User: The target is a DUF4143 domain-containing protein from Pyrococcus furiosus: MLTLTFLHNDGVKDTGHRIENIVALELLRRKYYQEPRLEIRYWMDSKGEVDFVVLTGFEVKELIQVSYSIDDIETKQREVGALLRASRLLKCNNLTVVTWDYEGTEVYKGKRVRFVPLWKWLLG

The starting design is a 66-residue minibinder: MSSSDAEKILKKYAQSEEAEVDADKLVKLFDKFQYYFGESPEDIKEIFRKEVKNPEVLEKVLKKVQ

In silico complex, binder last:
């Protein structure tokens, strides 16, 4: 029985990729079972990336970063910075960072960024 | 995710005021933890039996996740 199984890893770096894979799988399930017109894409520029761009037709509905932890201020600034740049270019203000266990809403340059732990994000 | 982490999250939510009235979210939590985190269905059910305070909610959840 080789169905969808859990991602195994040996370290913190691999844990971040594991969370990203779970988010990808959940977005695909939402597309398949609920909203077939969703498209899930990736965004990058010279300074960084946004892990998931969720759109319907030509409207970008949500920008999603995945970060195991945002305790490190430099990591937090890079992740949020990329969201803000993508937000301007793609004209989307629905900005989400999926984390392991941090929950909060913070405002950067007038834009709200939601930090949502993976288990809660999975509930929709 | 370790089994200990998953159990803590499940217990915390099951004890919450939201779980007093929202059987559908408990069913979703069951499905996501089974599917993404590999939690045993029987282990999740046992946590819910011990921690869900409203018996009507518990009965509804256990019926749906049989």
């Amino acid at each position: 029985m080789l169905t969808l199984t859990f991602l195994h890893n040996d370290g913190v770096k691999d844990t971040g990729h594991r969370i990203e894979n779970i988010v990808a799988l959940e977005l695909l399930r939402r597309k398949y079972y609920q909203e077939p017109r969703l498209e899930i894409r990736y965004w990058m520029d010279s300074k960084g990336e946004v892990d998931f761009v969720v759109l319907t037709g030509f409207e970008v509905k949500e920008l999603i970063q995945v970060s195991y932890s945002i305790d490190d201020i430099e990591t937090k600034q890079r992740e949020v910075g990329a969201l803000l740049r993508a937000s301007r270019l793609l004209k989307c203000n629905n900005l989400t960072v999926v984390t392991w266990d941090y929950e909060g809403t913070e405002v950067y340059k007038g834009k709200r960024v939601r930090f949502v732990p993976l288990w809660k994000w999975l509930l929709g | 995710m370790s089994s200990s982490d998953a159990e803590k999250i499940l217990k915390k939510y099951a004890q919450s005021e939201e779980a007093e009235v929202d059987a559908d979210k408990l069913v979703k939590l069951f499905d996501k933890f089974q599917y993404y985190f590999g939690e045993s269905p029987e282990d999740i059910k046992e946590i819910f039996r011990k921690e869900v305070k409203n018996p009507e909610v518990l009965e509804k959840v256990l019926k749906k996740v049989q």

How does it sit on the target?

Expert: All structures and outcomes here are computed, with no experimental confirmation. The binder's second helix lays Tyr36 and Phe37 against target Ile22 and Leu122, while its Lys32 forms a salt bridge with target Glu26. From the first helix, Ile9 and Tyr13 meet target Trp119. Each round starts from the best design so far, and only improvements carry forward.

User: What do Lys28Val, Leu29Glu, Lys32Ile and Tyr35Leu do together?

Expert: In the second helix, Lys28 and Leu29 touch target Leu123, Lys32 pairs with target Glu26, and Tyr35 leans on target Arg29. The set is predicted to weaken binding greatly, leaving no reliable placement. Losing the salt bridge and putting charge beside a leucine may both contribute.

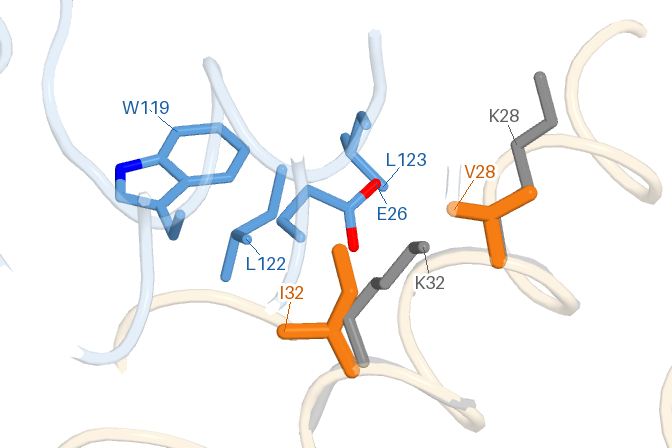
Lys32Ile and Lys28Val overlaid on the earlier pose near target Glu26 and Leu123, with old side chains gray, new ones orange and target residues blue. Each close-up shows one of several predicted models, with close polar atoms joined by dashes; only those that persist from model to model count as bonds in the text.

User: And Ile9Trp, Lys25Met, Tyr36Leu and Phe37Trp?

Expert: Ile9 contacts target Trp119, Lys25 grazes target Leu123, and both aromatic residues cover target Ile22 and Leu122. The predicted effect is strongly negative, and the binder's position becomes uncertain. The tryptophans may crowd the interface, though no mutation can be singled out.

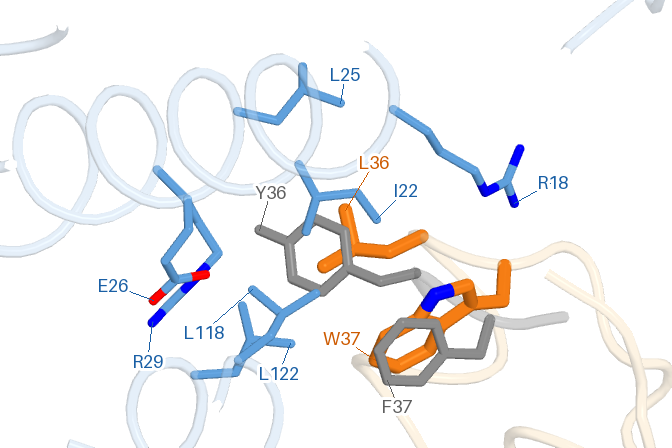
Tyr36Leu and Phe37Trp near target Ile22, Glu26 and Leu122.

User: What about Lys28Ala alone?

Expert: Lys28 rests against target Leu123. Shortening it is computed to be unfavorable. Alanine hardly reaches that leucine, and the lost packing apparently outweighs a new hydrogen bond from binder Lys32 to the backbone of target Leu122.

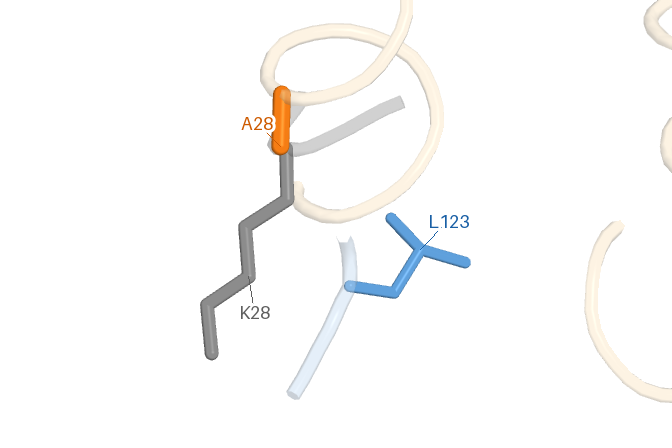
Lys28Ala beside target Leu123.

User: How does Asp5Lys fare?

Expert: Asp5, in the first helix, only brushes target Trp100. The modelled interaction gets weaker. Lysine lies against Trp100 and hydrogen-bonds to target Tyr68, but binder Tyr36 loses its bond to the backbone of target Glu26. The new contacts may come at the second helix's expense.

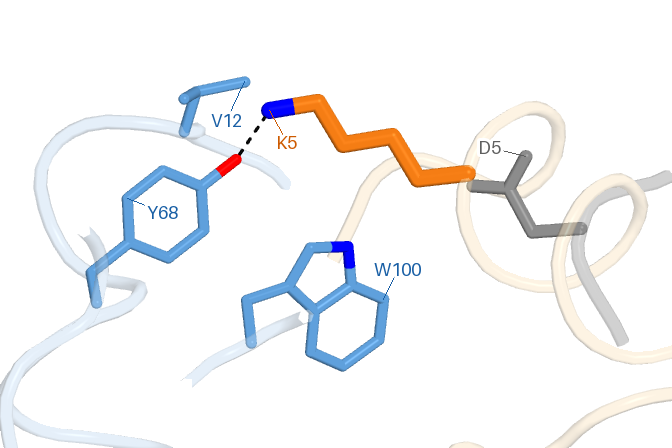
Asp5Lys near target Tyr68 and Trp100.

User: What happens with Tyr36Val?

Expert: Tyr36 contacts target Ile22, Glu26 and Leu122, hydrogen-bonding to the glutamate's side chain and backbone. The mutation is predicted to impair binding, and no dependable pose emerges. Valine may be too short for this site, and its branching near the backbone suits helices poorly.

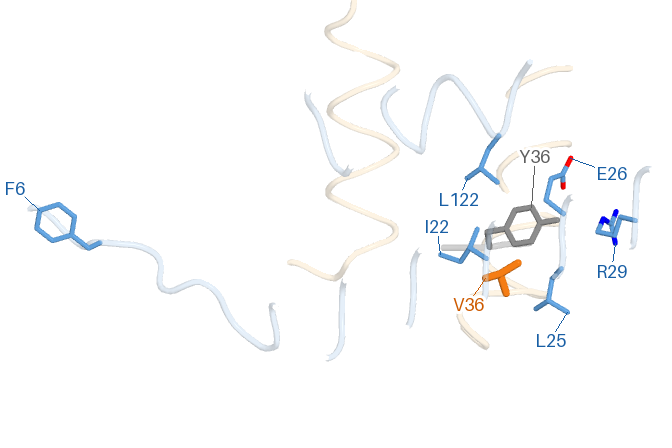
Tyr36Val near target Ile22, Glu26 and Leu122.

User: And Tyr35Gln, next door?

Expert: Tyr35 lies along target Arg29. The predicted effect is negative. Glutamine hydrogen-bonds to the arginine, but binder Phe33 leaves target Trp119 and binder Tyr36 loses its bond to the backbone of target Glu26. A neutral hydrogen bond seems insufficient to replace the ring's packing.

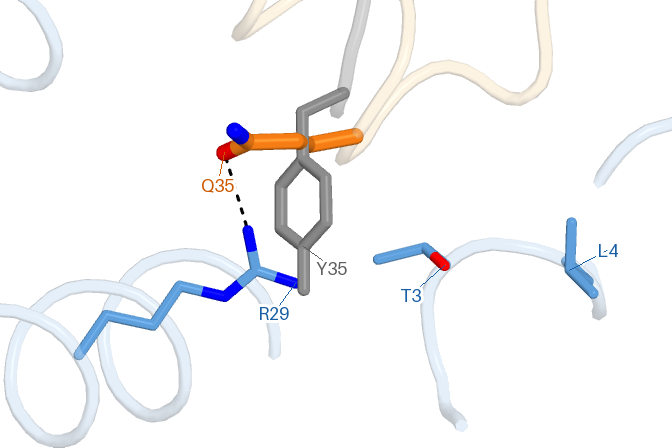
Tyr35Gln beside target Arg29.

User: What does Lys28Arg do?

Expert: This replaces the lysine against target Leu123 while keeping its charge. It is predicted to weaken binding. Arginine retains the contact and adds a hydrogen bond to that leucine's backbone, so the contacts do not explain the result.

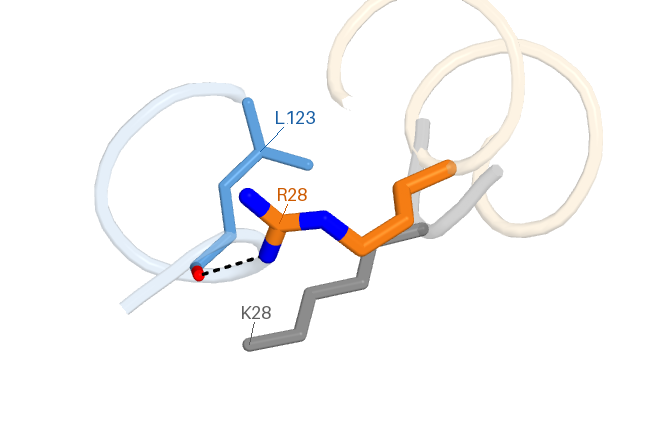
Lys28Arg beside target Leu123.

User: How about Lys25Tyr, Lys28Met, Phe33Pro and Phe37Tyr?

Expert: Both lysines sit by target Leu123, Phe33 touches target Trp119, and Phe37 meets target Ile22, Leu118 and Leu122. The modelled interaction gets much weaker, with no trustworthy arrangement. Proline could disrupt the second helix, although this round cannot separate the causes.

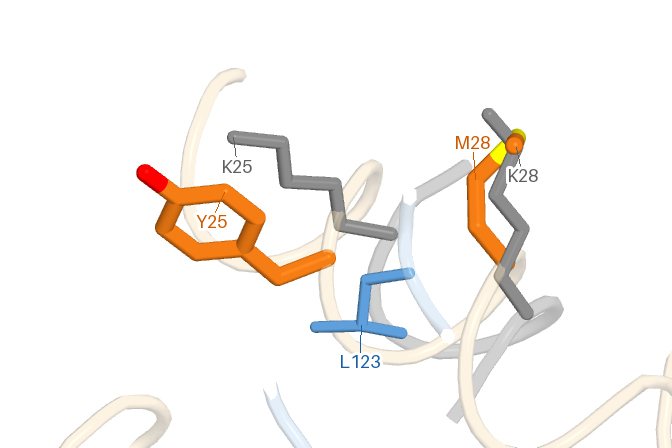
Lys25Tyr and Lys28Met overlaid on the earlier pose near target Leu123.

User: And Ile9Leu, Tyr35Met, Tyr36Val and Gly38Met?

Expert: Ile9 touches target Trp119, and the tyrosines engage the patch around target Glu26 and Arg29. Gly38, in a loop, has no lasting contact. The set is computed to be highly unfavorable, and its pose is unresolved. Tyr36Val is already unfavorable alone, and the others may add to that.

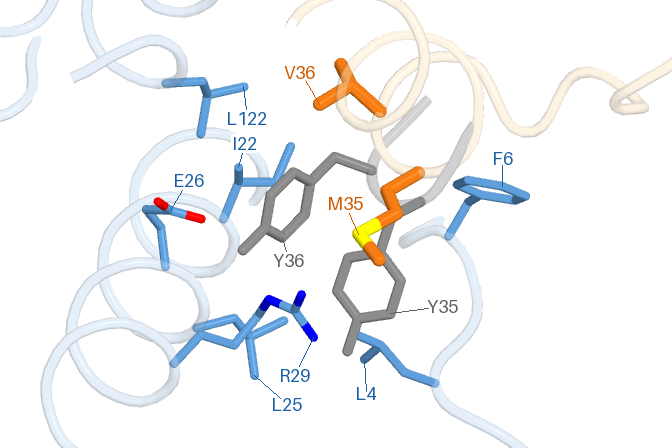
Tyr36Val and Tyr35Met overlaid on the earlier pose near target Ile22, Glu26 and Arg29.

User: What comes of Lys32Gln?

Expert: Lys32 pairs with target Glu26 and touches target Leu122, though it also sits near the target's positive Arg29. The mutation is predicted to impair binding severely, leaving the placement unclear. Neutral glutamine cannot form the salt bridge, which probably matters more than any repulsion relieved.

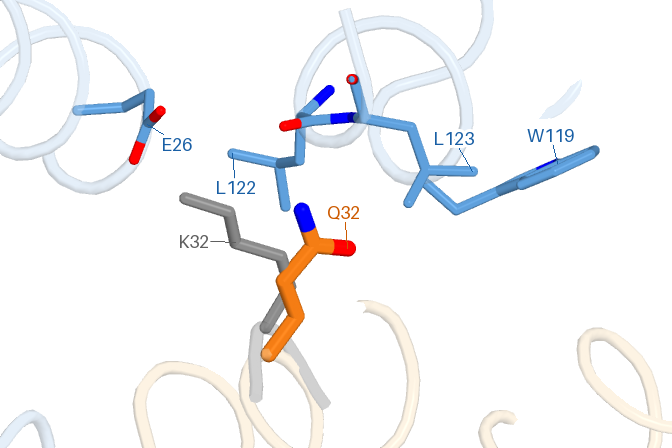
Lys32Gln near target Glu26 and Leu122.

User: What about Gly38Arg?

Expert: Gly38 follows the second helix without consistently touching the target. The predicted effect is strongly negative, with no credible pose. Glycine allows backbone angles that other residues resist, and this loop may need them.

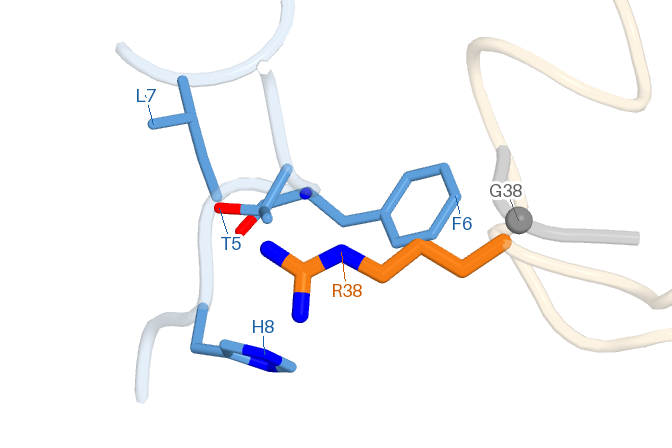
Gly38Arg overlaid on the earlier pose near target Phe6, Leu7 and His8.

User: And Lys25Phe?

Expert: Lys25 makes only glancing contact with target Leu123. The modelled interaction gets far weaker, and the binder cannot be placed reliably. So light a contact offers no clear explanation. The starting design remains the best design so far.

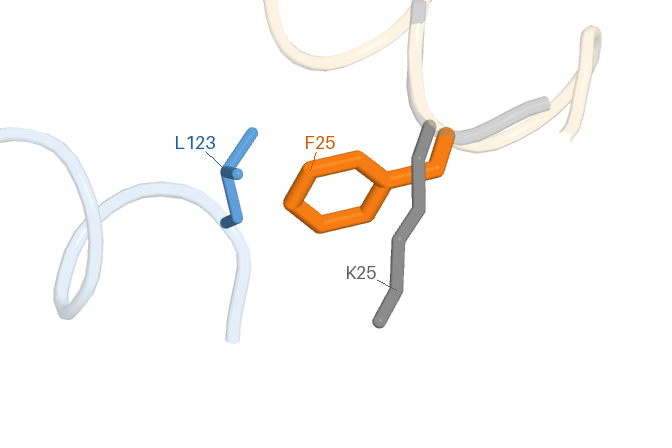
Lys25Phe overlaid on the earlier pose near target Leu123.

User: What do Lys8Ala, Lys12Ala, Tyr35Glu and Tyr36Leu do together?

Expert: These first-helix lysines have no persistent contacts. Tyr35 rests on target Arg29, and Tyr36 on target Ile22, Glu26 and Leu122. The set is predicted to strengthen binding, and all four mutations carry forward.

The pose shifts. Both alanines meet target Trp100, Glu35 forms a salt bridge with target Arg29, and Leu36 nestles against target Leu25, Glu26 and Arg29. Binder Asp5 now pairs with target Arg18 and touches target Ile22, while binder Ile9 reaches target Leu118. Binder Met1, Phe33 and Phe37 let go of target Trp100, Trp119 and Leu118, respectively.

Smaller side chains may let the first helix approach, with complementary charges steadying it, but no mutation earns the credit alone. The hydrogen bonds of binder Tyr36 appear dispensable in this combination.

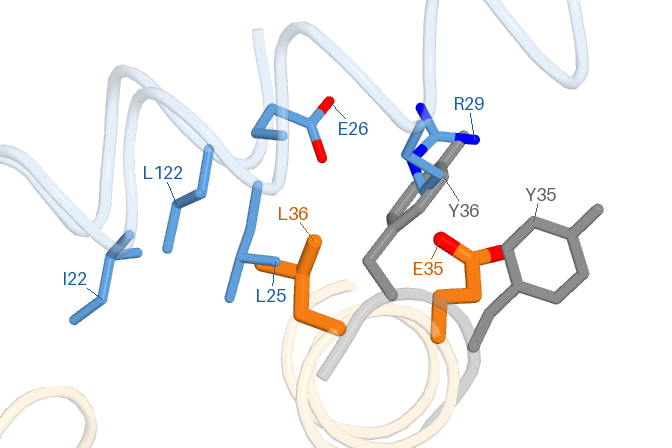
Tyr36Leu and Tyr35Glu near target Leu25, Glu26 and Arg29, with the old binder overlaid on the new pose.

User: On that design, what does Phe37Tyr do?

Expert: Phe37 now rests on target Ile22. Adding the hydroxyl is computed to be unfavorable. Tyrosine holds no stable contact, and binder Ala12 loses target Trp100, although binder Met1 reaches target Ile22 and binder Ser4 hydrogen-bonds to target Arg18. A polar tip probably suits this hydrophobic spot poorly.

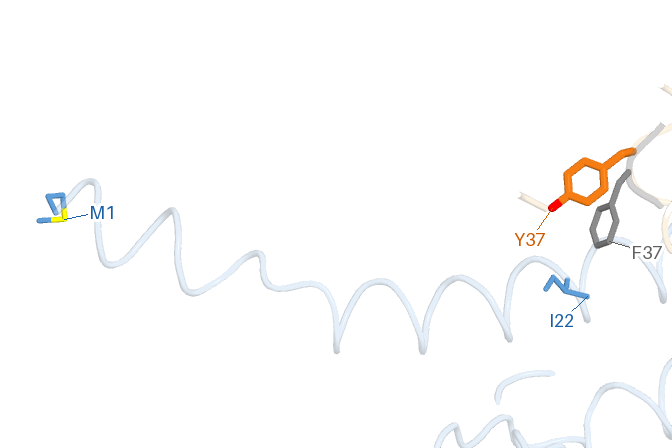
Phe37Tyr near target Met1 and Ile22.

User: And Leu29Gln?

Expert: Leu29 sits against target Leu123. The mutation is predicted to weaken binding sharply. Glutamine still touches that leucine, but binder Lys25 no longer does, while binder Met1 gains target Ile22. A polar amide is probably a poor substitute for leucine against leucine.

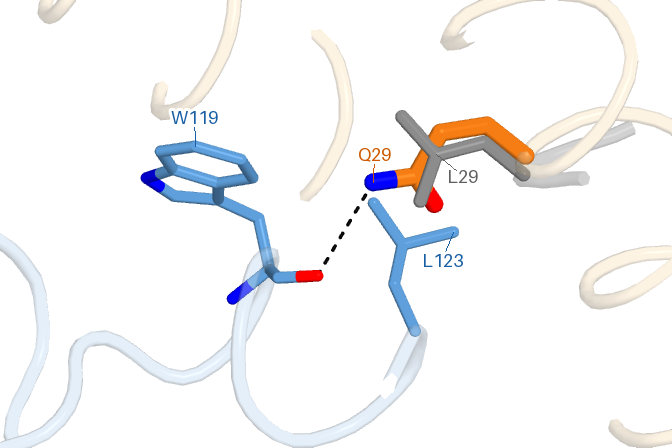
Leu29Gln near target Trp119 and Leu123.

User: How does Ala12Met fare?

Expert: Ala12 touches target Trp100. Predicted binding is essentially unchanged, so alanine stays. Methionine reaches target Thr15 as well as Trp100, and the pose shifts. Binder Asp5 and Ala8 settle against target Arg18, and Asp5 hydrogen-bonds to target Asn21. However, binder Asp5, Ala8 and Ile9 lose target Ile22, Trp100 and Leu118, respectively. The gains and losses seem to cancel.

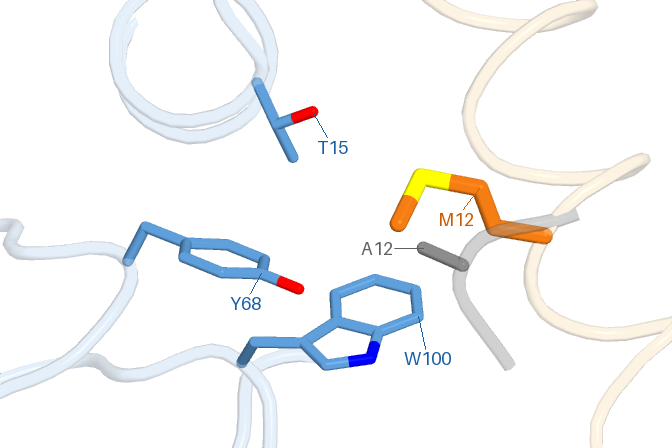
Ala12Met near target Thr15 and Trp100, with the old binder overlaid on the new pose.

User: What about Val21Leu?

Expert: Val21 lies in a binder loop with no regular target contact. The mutation is predicted to improve binding and is kept. Leucine has no such contact either, so the interface does not explain the gain. Better packing within the binder is one possibility.

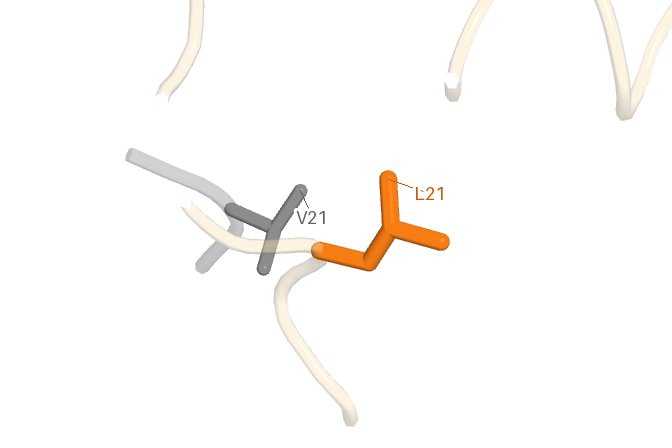
Val21Leu, with no target residue near enough to show.

User: Which design is best overall?

Expert: The one carrying Lys8Ala, Lys12Ala, Val21Leu, Tyr35Glu and Tyr36Leu: MSSSDAEAILKAYAQSEEAELDADKLVKLFDKFQELFGESPEDIKEIFRKEVKNPEVLEKVLKKVQ

Its modelled interaction is far stronger than the starting design's, and its interface is predicted with confidence.

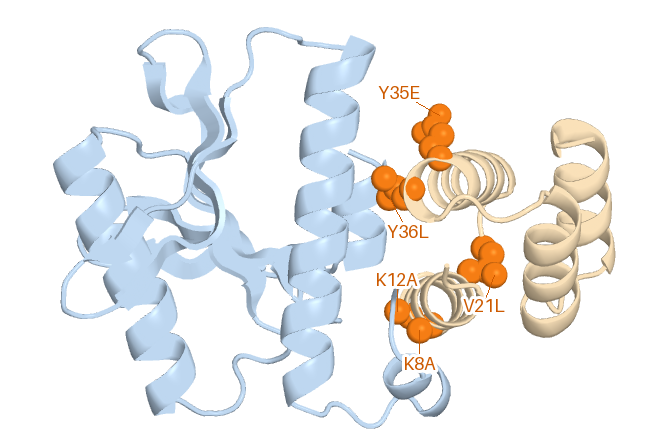
The whole final complex, with the target pale blue, the binder pale orange and side chains that differ from the start as orange spheres.

User: What does this target want from a binder?

Expert: The predictions favor hydrophobic packing bordered by complementary charges. Binder Ile9 lies among target Trp100, Leu118, Trp119 and Leu122, with binder Tyr13 and Ser16 also covering Trp119. Alanines at binder positions 8 and 12 suit target Trp100, and position 12 also accepts methionine. On the second helix, nonpolar Leu29, Leu36 and Phe37 meet target Leu123, Leu25 and Ile22, respectively. Binder Asp5, Lys32 and Glu35 pair in turn with target Arg18, Glu26 and Arg29.

Elsewhere in the binder, the predictions favor lysines at 25 and 28, leucine at 21 and glycine at 38. They disfavor removing the charge at 32, reversing it at 5, adding polarity at 29 or 37, and placing glutamine at 35 or valine at 36. An extra hydrogen bond alone is no assurance of better predicted binding.